# Binder replacements against an Araneoidea methylated-DNA–protein-cysteine methyltransferase

The target is methylated-DNA–protein-cysteine methyltransferase from Araneoidea, possibly a single domain of it.

Target sequence: MTRFSSDQVLTQCVQWLKLYFDSEFEAVKKSLPPICPTIFASKGKFTACVWKTLASKVPPGETVSYGALAALCGNEGAGRAVGTAMATNPIPLVVPCHRVIRSDGTLGQYSGGKGNHTKVWLLGHEGAIHS

Starting minibinder sequence: SSEKFAIQILYYLGKNSDDKENAKKLLEELIEVLERKRKRYEKLKDKKGSEFIAKLIERVEFFKKELKQ

Predicted structure:
């Protein structure tokens, strides 16, 4: 097993981001930057499950509901806790919180209507929605 | 906003880099990709897309500047 230096992680993160913004989603799906697993252990087990499941199972172009993600992590009905996990996401894009949407397919409302612009753009970039 | 968080990890990794010149070069490469995307959105008259990318470029430029210290 190979340990990654900070320089190696930086290199792979930059390469991954270049692929993501260049719309090379097949390459993006094949790899994740080698982010230290301890970042996912910074909160409780449910939250860590939410972040890990989202990063590994919801690729660009796909979405998942708050409730479905909660159920995948063994806590059906914990949709609000998933929302909290999204707010405390330690590494957006790699952990794709923007891909979590309401079960009716809407992005939901947030305070002032301002944050959805970023979410809409990211989802549109990935082909998950048509804008 | 969430685009700030998306690139914050680059700041931490760059600050801990043993090779600041390579870290700066990597950030410059990312900026080049983002500039291409921004220009494409400008051609398409997509102001939301070009503004989003412009903000990302500003953040990466800031991180690159901070690596001189």
């Amino acid at each position: 097993m190979t340990r990654f230096s900070s320089d190696q992680v930086l290199t792979q993160c930059v390469q991954w981001l270049k692929l993501y913004f260049d719309s090379e989603f097949e390459a993006v799906k094949k790899s994740l930057p080698p982010i230290c697993p301890t970042i996912f252990a910074s909160k409780g087990k449910f939250t860590a499950c939410v972040w890990k499941t989202l990063a590994s199972k919801v690729p660009p172009g796909e979405t998942v509901s708050y409730g479905a993600l909660a159920a995948l992590c063994g806590n059906e009905g914990a949709g609000r806790a998933v929302g909290t996990a999204m707010a405390t996401n330690p590494i957006p894009l790699v952990v794709p919180c923007h891909r979590v949407i309401r079960s009716d397919g809407t992005l939901g409302q947030y305070s002032g209507g301002k944050g959805n612009h970023t979410k809409v753009w990211l989802l549109g970039h990935e082909g998950a929605i048509h804008s | 906003s969430s685009e700030k968080f998306a690139i914050q990890i680059l700041y931490y990794l760059g600050k801990n880099s043993d090779d600041k010149e390579n870290a700066k070069k990597l950030l410059e490469e990312l900026i080049e990709v983002l500039e291409r995307k921004r220009k494409r959105y400008e051609k398409l008259k997509d102001k939301k897309g070009s503004e989003f990318i412009a903000k990302l470029i500003e953040r990466v430029e800031f991180f690159k500047k901070e690596l001189k210290q």

Every structure and binding outcome described here is computed, not measured.

## L10A and L13R

When L10A and L13R are introduced into the starting design, predicted binding is greatly weakened. Both leucines lie in the binder's first helix, where L10 packs against target L10 and L17, and L13 against target V9, L10 and C13. The candidate cannot be placed reliably on the target. Shortening one side chain and charging the other probably spoils this hydrophobic contact, and the starting design is kept.

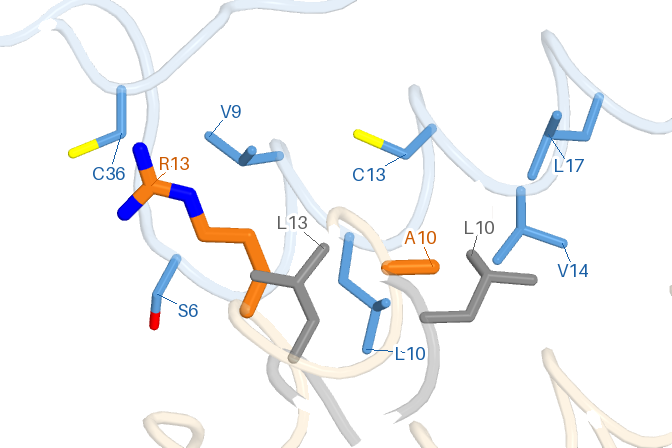
L10A and L13R near target V9, L10, C13 and L17, with old side chains in gray, new ones in orange and target residues in blue. Dashes in these pictures mark polar contacts in a single prediction; the description keeps to bonds found in a majority of the models.

## A6Y and D18K

The modeled complex suggests that A6Y with D18K tightens binding relative to the starting design. In the binder's N-terminal loop, A6 meets only target L93, whereas tyrosine also reaches target P92, T118 and L122. In the loop after the first helix, K18 keeps the backbone hydrogen bond to target D7 and removes the negative charge that binder D18 held beside it.

Wider packing or relief of repulsion could outweigh the accompanying loss of binder E3's hydrogen bond to target T118. Both replacements are carried forward in the best design so far.

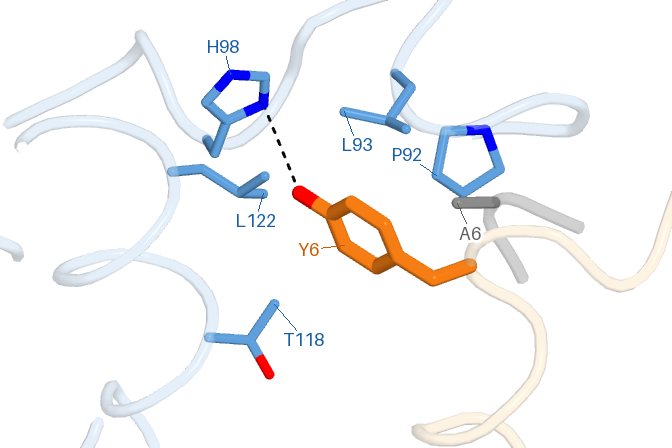
A6Y beside target P92, L93, T118 and L122.

## F5S and I9M

By the model's reckoning, the F5S and I9M candidate is a far weaker binder than the best design so far. Binder F5, in the N-terminal loop, only grazes target P92, while serine rests against it. In the first helix, M9 retains isoleucine's contact with target I91 and adds target C13. Binder Y6 shifts from target T118 toward target L17. These contacts do not explain so large a decline, and the pair is dropped.

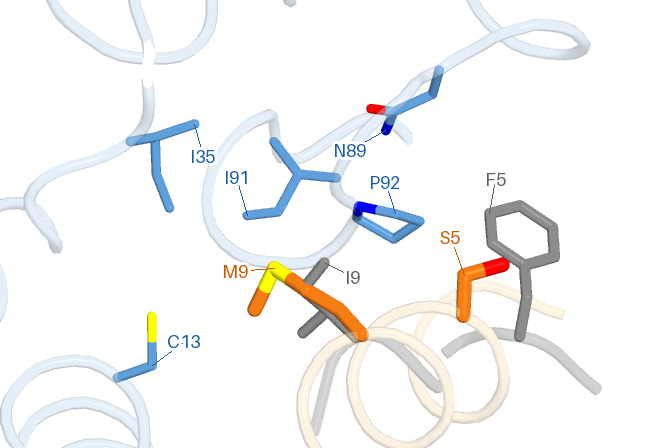
F5S and I9M near target C13, I91 and P92.

## E29R and R36F

As a result of E29R and R36F, predicted affinity decreases sharply. In the binder's second helix, E29 forms a salt bridge with target K18, and R36 forms one with target D22. Arginine at position 29 would face a like charge, and phenylalanine cannot pair with aspartate. Losing this charge matching plausibly explains why no dependable binding arrangement emerges. Neither replacement is kept.

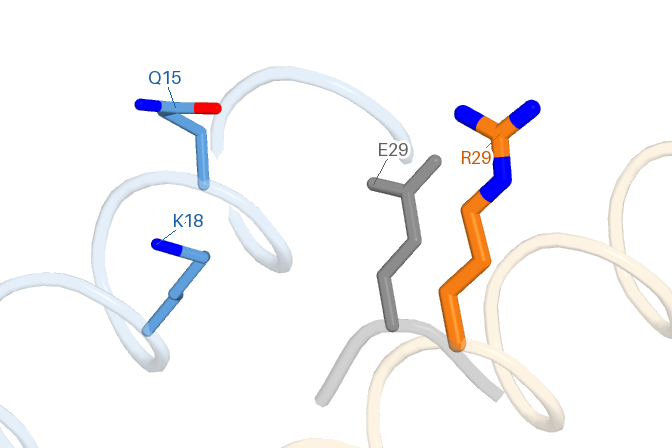
E29R beside target Q15 and K18.

## I9V and K37Y

According to the structural model, I9V with K37Y greatly decreases binding. The shorter V9 still meets target I91. In the binder's second helix, Y37 keeps lysine's hydrogen bond to target S23 and adds packing against target F21, D22 and H125. The added contacts leave the loss unexplained, and the candidate is set aside.

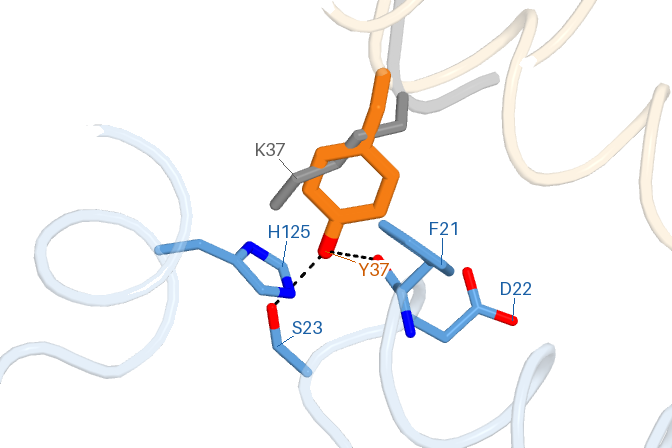
K37Y among target F21, D22, S23 and H125.

## Y6S and G14A

When Y6S and G14A are introduced into the best design so far, predicted binding is essentially unchanged. Binder S6 keeps target P92 but gives up tyrosine's contacts with target L93, T118 and L122. In the first helix, A14 sets a methyl group against target L10, which glycine scarcely reaches. Either the two effects offset each other, or the tyrosine matters less than its contacts imply. Binder Y6 and G14 stay.

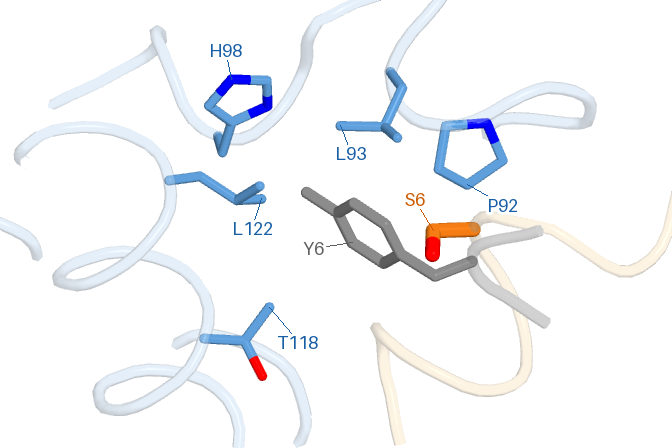
Y6S near target P92, L93, T118 and L122.

## D19S and L26F

The modeled complex suggests that D19S with L26F loosens binding severely. Binder D19 is a loop residue in marginal contact with target D7, while L26, in the second helix, nestles against target L10, T11 and V14. The candidate has no trustworthy position on the target. A rigid ring may fit poorly in leucine's place, although the loop change could also contribute. Both are discarded.

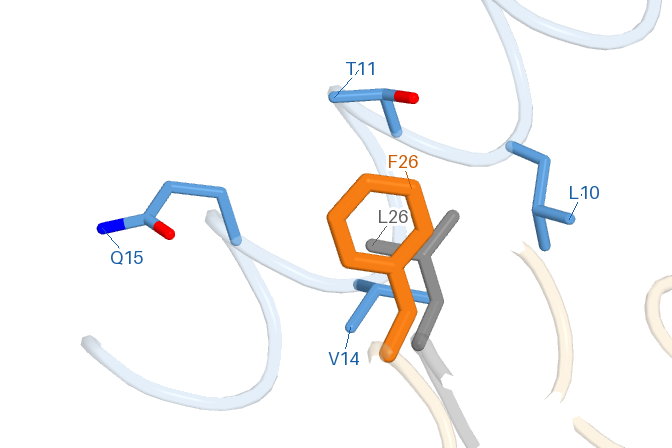
L26F against target L10, T11, V14 and Q15.

## N22V and G49L

By the model's reckoning, the N22V and G49L candidate binds much more weakly than the best design so far. Binder N22, in the second helix, and G49, in the third, only brush target T11 and W121, respectively. Larger hydrophobic surfaces might be expected to extend those contacts, yet the modeled placement becomes unreliable. The old contacts offer no clear cause, and the pair is not adopted.

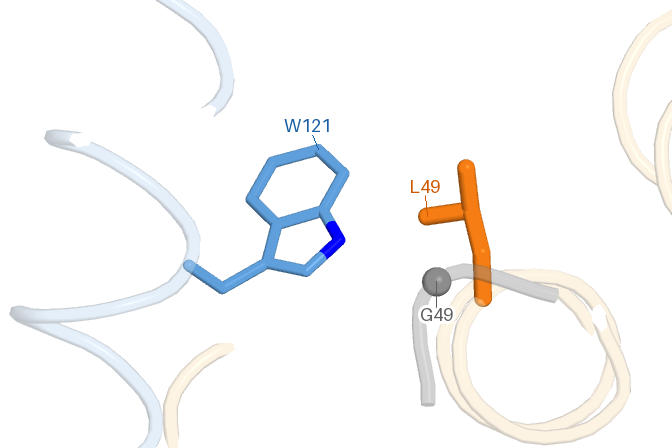
G49L next to target W121.

## L13M and E29D

As a result of L13M and E29D, computed affinity falls steeply. Binder M13 touches target S6, V9 and L10, as leucine does. The shorter D29 keeps glutamate's charge but hardly reaches target K18, losing both the packing and the salt bridge. That is the likeliest cause, though the methionine's share is unknown. New packing by binder I9, L10 and F52 does not compensate, and the candidate is dropped.

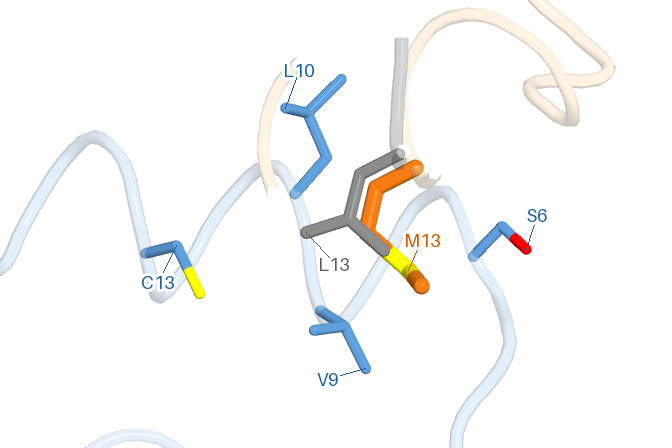
L13M beside target S6, V9, L10 and C13.

## L34K and G49A

According to the structural model, L34K with G49A greatly decreases binding. Binder L34, in the second helix, lies against target F21, and G49 sits at the edge of target W121. No credible complex is obtained for the candidate. A charged lysine probably suits the hydrophobic surface around target F21 poorly, but alanine's effect cannot be separated. Neither is retained.

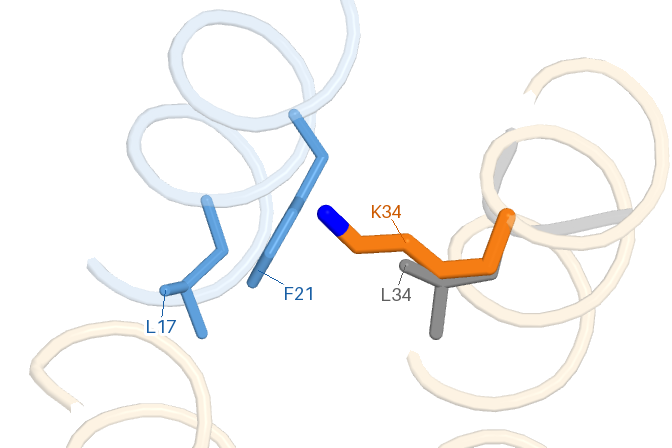
L34K near target L17 and F21, with the candidate laid onto the earlier design's pose.

## L26F and L34F

When L26F and L34F are introduced into the best design so far, predicted binding is greatly weakened. The binder's leucines pack against target L10, T11 and V14 and against target F21, respectively, and with both replaced the docking is uncertain. Because phenylalanine preserves hydrophobicity, shape is the more likely problem. Both candidates containing L26F fare this way, though neither tests it alone. The leucines stay.

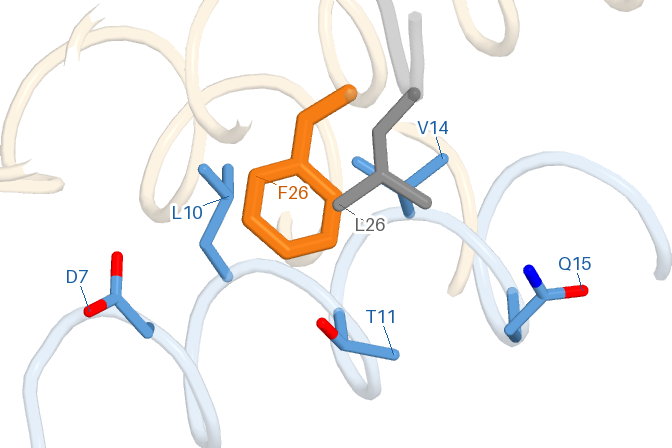
L26F near target L10, T11 and V14, with the candidate laid onto the earlier design's pose.

## F52M and I53F

The modeled complex suggests that F52M with I53F tightens binding relative to the best design so far. Both positions lie in the binder's third helix. M52 maintains phenylalanine's packing against target T118 and W121, while F53 contacts both target W121 and F21, where isoleucine meets only W121. The ring may bridge the two aromatic residues, with flexible methionine making room beside it. The pair is carried forward as the new best design so far.

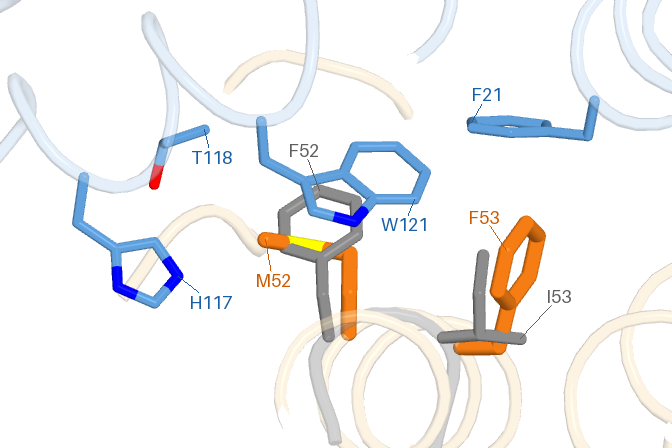
F52M and I53F against target F21, T118 and W121.

## S17A and K37H

By the model's reckoning, the S17A and K37H candidate is about as good a binder as the best design so far. Binder A17 loses the loop serine's hydrogen bond to target D7, although the backbone of binder D19 gains one. Binder K37 rests against target D22, whereas histidine hydrogen-bonds to it and to the backbone of target F21, also packing on that residue.

Elsewhere, binder L13 loses its backbone hydrogen bond to target S6, and second-helix packing on target K18 and D22 thins. Gains and losses appear to cancel, and the replacements are not adopted.

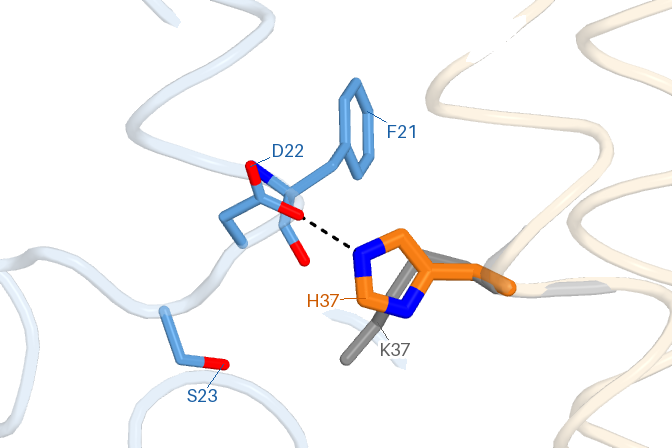
K37H beside target F21, D22 and S23.

## E3P and I9Y

As a result of E3P and I9Y, predicted affinity decreases. Binder E3, in the N-terminal loop, has no persistent contact, while proline meets target F21 and L122. Binder Y9 adds target I35 to isoleucine's contact with target I91.

The binder also shifts, bringing its Y6 to target C13 and W16, while its L10, L30 and V33 lose packing on target L17, K18 and D22, respectively. The new contacts seem to come at the expense of the established fit, and the pair is dropped.

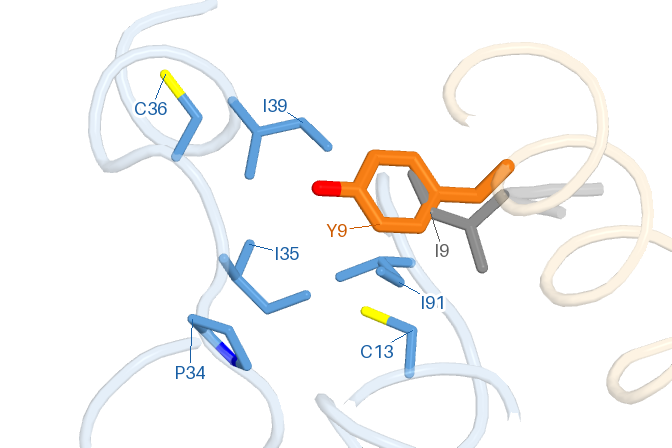
I9Y near target C13, I35 and I91.

## Y12E and G49S

According to the structural model, Y12E with G49S leaves binding about the same. Position 12, in the binder's first helix, makes no lasting target contact with either side chain. Binder S49 hydrogen-bonds to target H117, where glycine only skims target W121. Binder K37 and Y41 also gain hydrogen bonds, but L13 loses its bond to target S6, and L30 and V33 lose some packing.

The candidate is not kept. Its tolerance of serine does suggest that bulk at position 49 alone does not explain the earlier result with G49A.

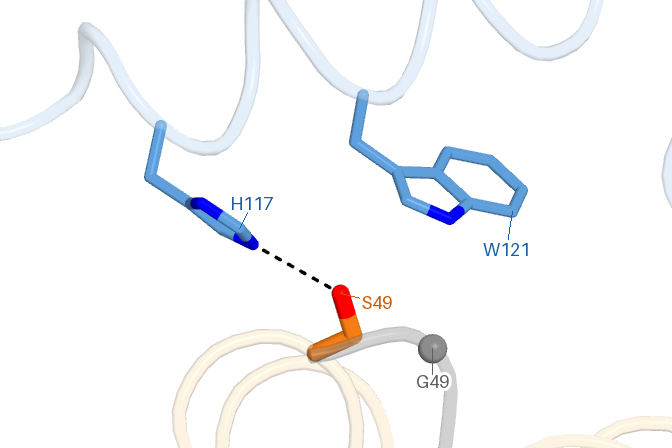
G49S beside target H117 and W121.

## I9Y and K37H

When I9Y and K37H are introduced into the best design so far, predicted binding is weakened. Binder Y9 extends beyond target I91 to target V9, C13 and I39, and H37 again hydrogen-bonds to target D22 and the F21 backbone. Binder L13 loses its hydrogen bond to target S6, while L30 and V33 lose packing on target K18 and D22.

K37H is tolerated alongside S17A, and both I9Y candidates decline, so the bulky tyrosine is the likelier cause. Neither replacement is carried forward.

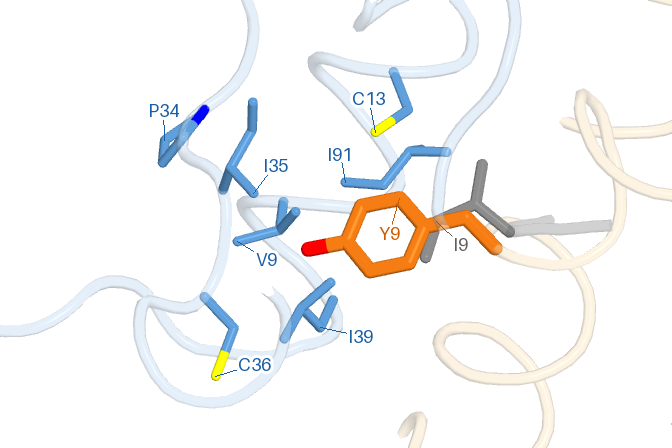
I9Y among target V9, C13, I39 and I91.

## The final design

The best design overall carries A6Y, D18K, F52M and I53F. It is predicted to bind far better than the starting design, with a confidently modeled interface.

Final sequence: SSEKFYIQILYYLGKNSKDKENAKKLLEELIEVLERKRKRYEKLKDKKGSEMFAKLIERVEFFKKELKQ

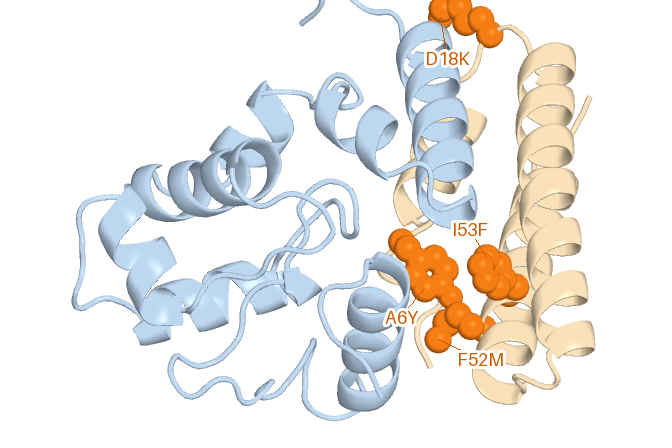
The whole final complex, with the target in pale blue, the binder in pale orange and side chains that differ from the start as orange spheres.

## What the target wants from a binder

The predictions favor a hydrophobic face along the target helix running from S6 to D22, supplied by leucines at binder positions 10, 13, 26, 30 and 34. Isoleucine is favored at binder position 9, against target I91, since every candidate replacing it is predicted to bind more weakly. Binder M52 and F53 together suit the patch formed by target F21, T118 and W121. Binder Y6 covers target L93, although it may be dispensable.

Around this core, the predictions favor complementary charges with enough reach: binder E29 for target K18, and binder R36 for target D22. Near target D7, they favor a hydrogen-bonding loop with lysine rather than aspartate at binder position 18.

Because the replacements come in pairs, individual effects remain inferences. The predictions argue against charges in the hydrophobic face, aromatic rings at binder positions 9, 26 and 34, and shortened or reversed salt-bridge partners. Extra contacts alone do not signal better predicted binding, particularly when they displace existing ones.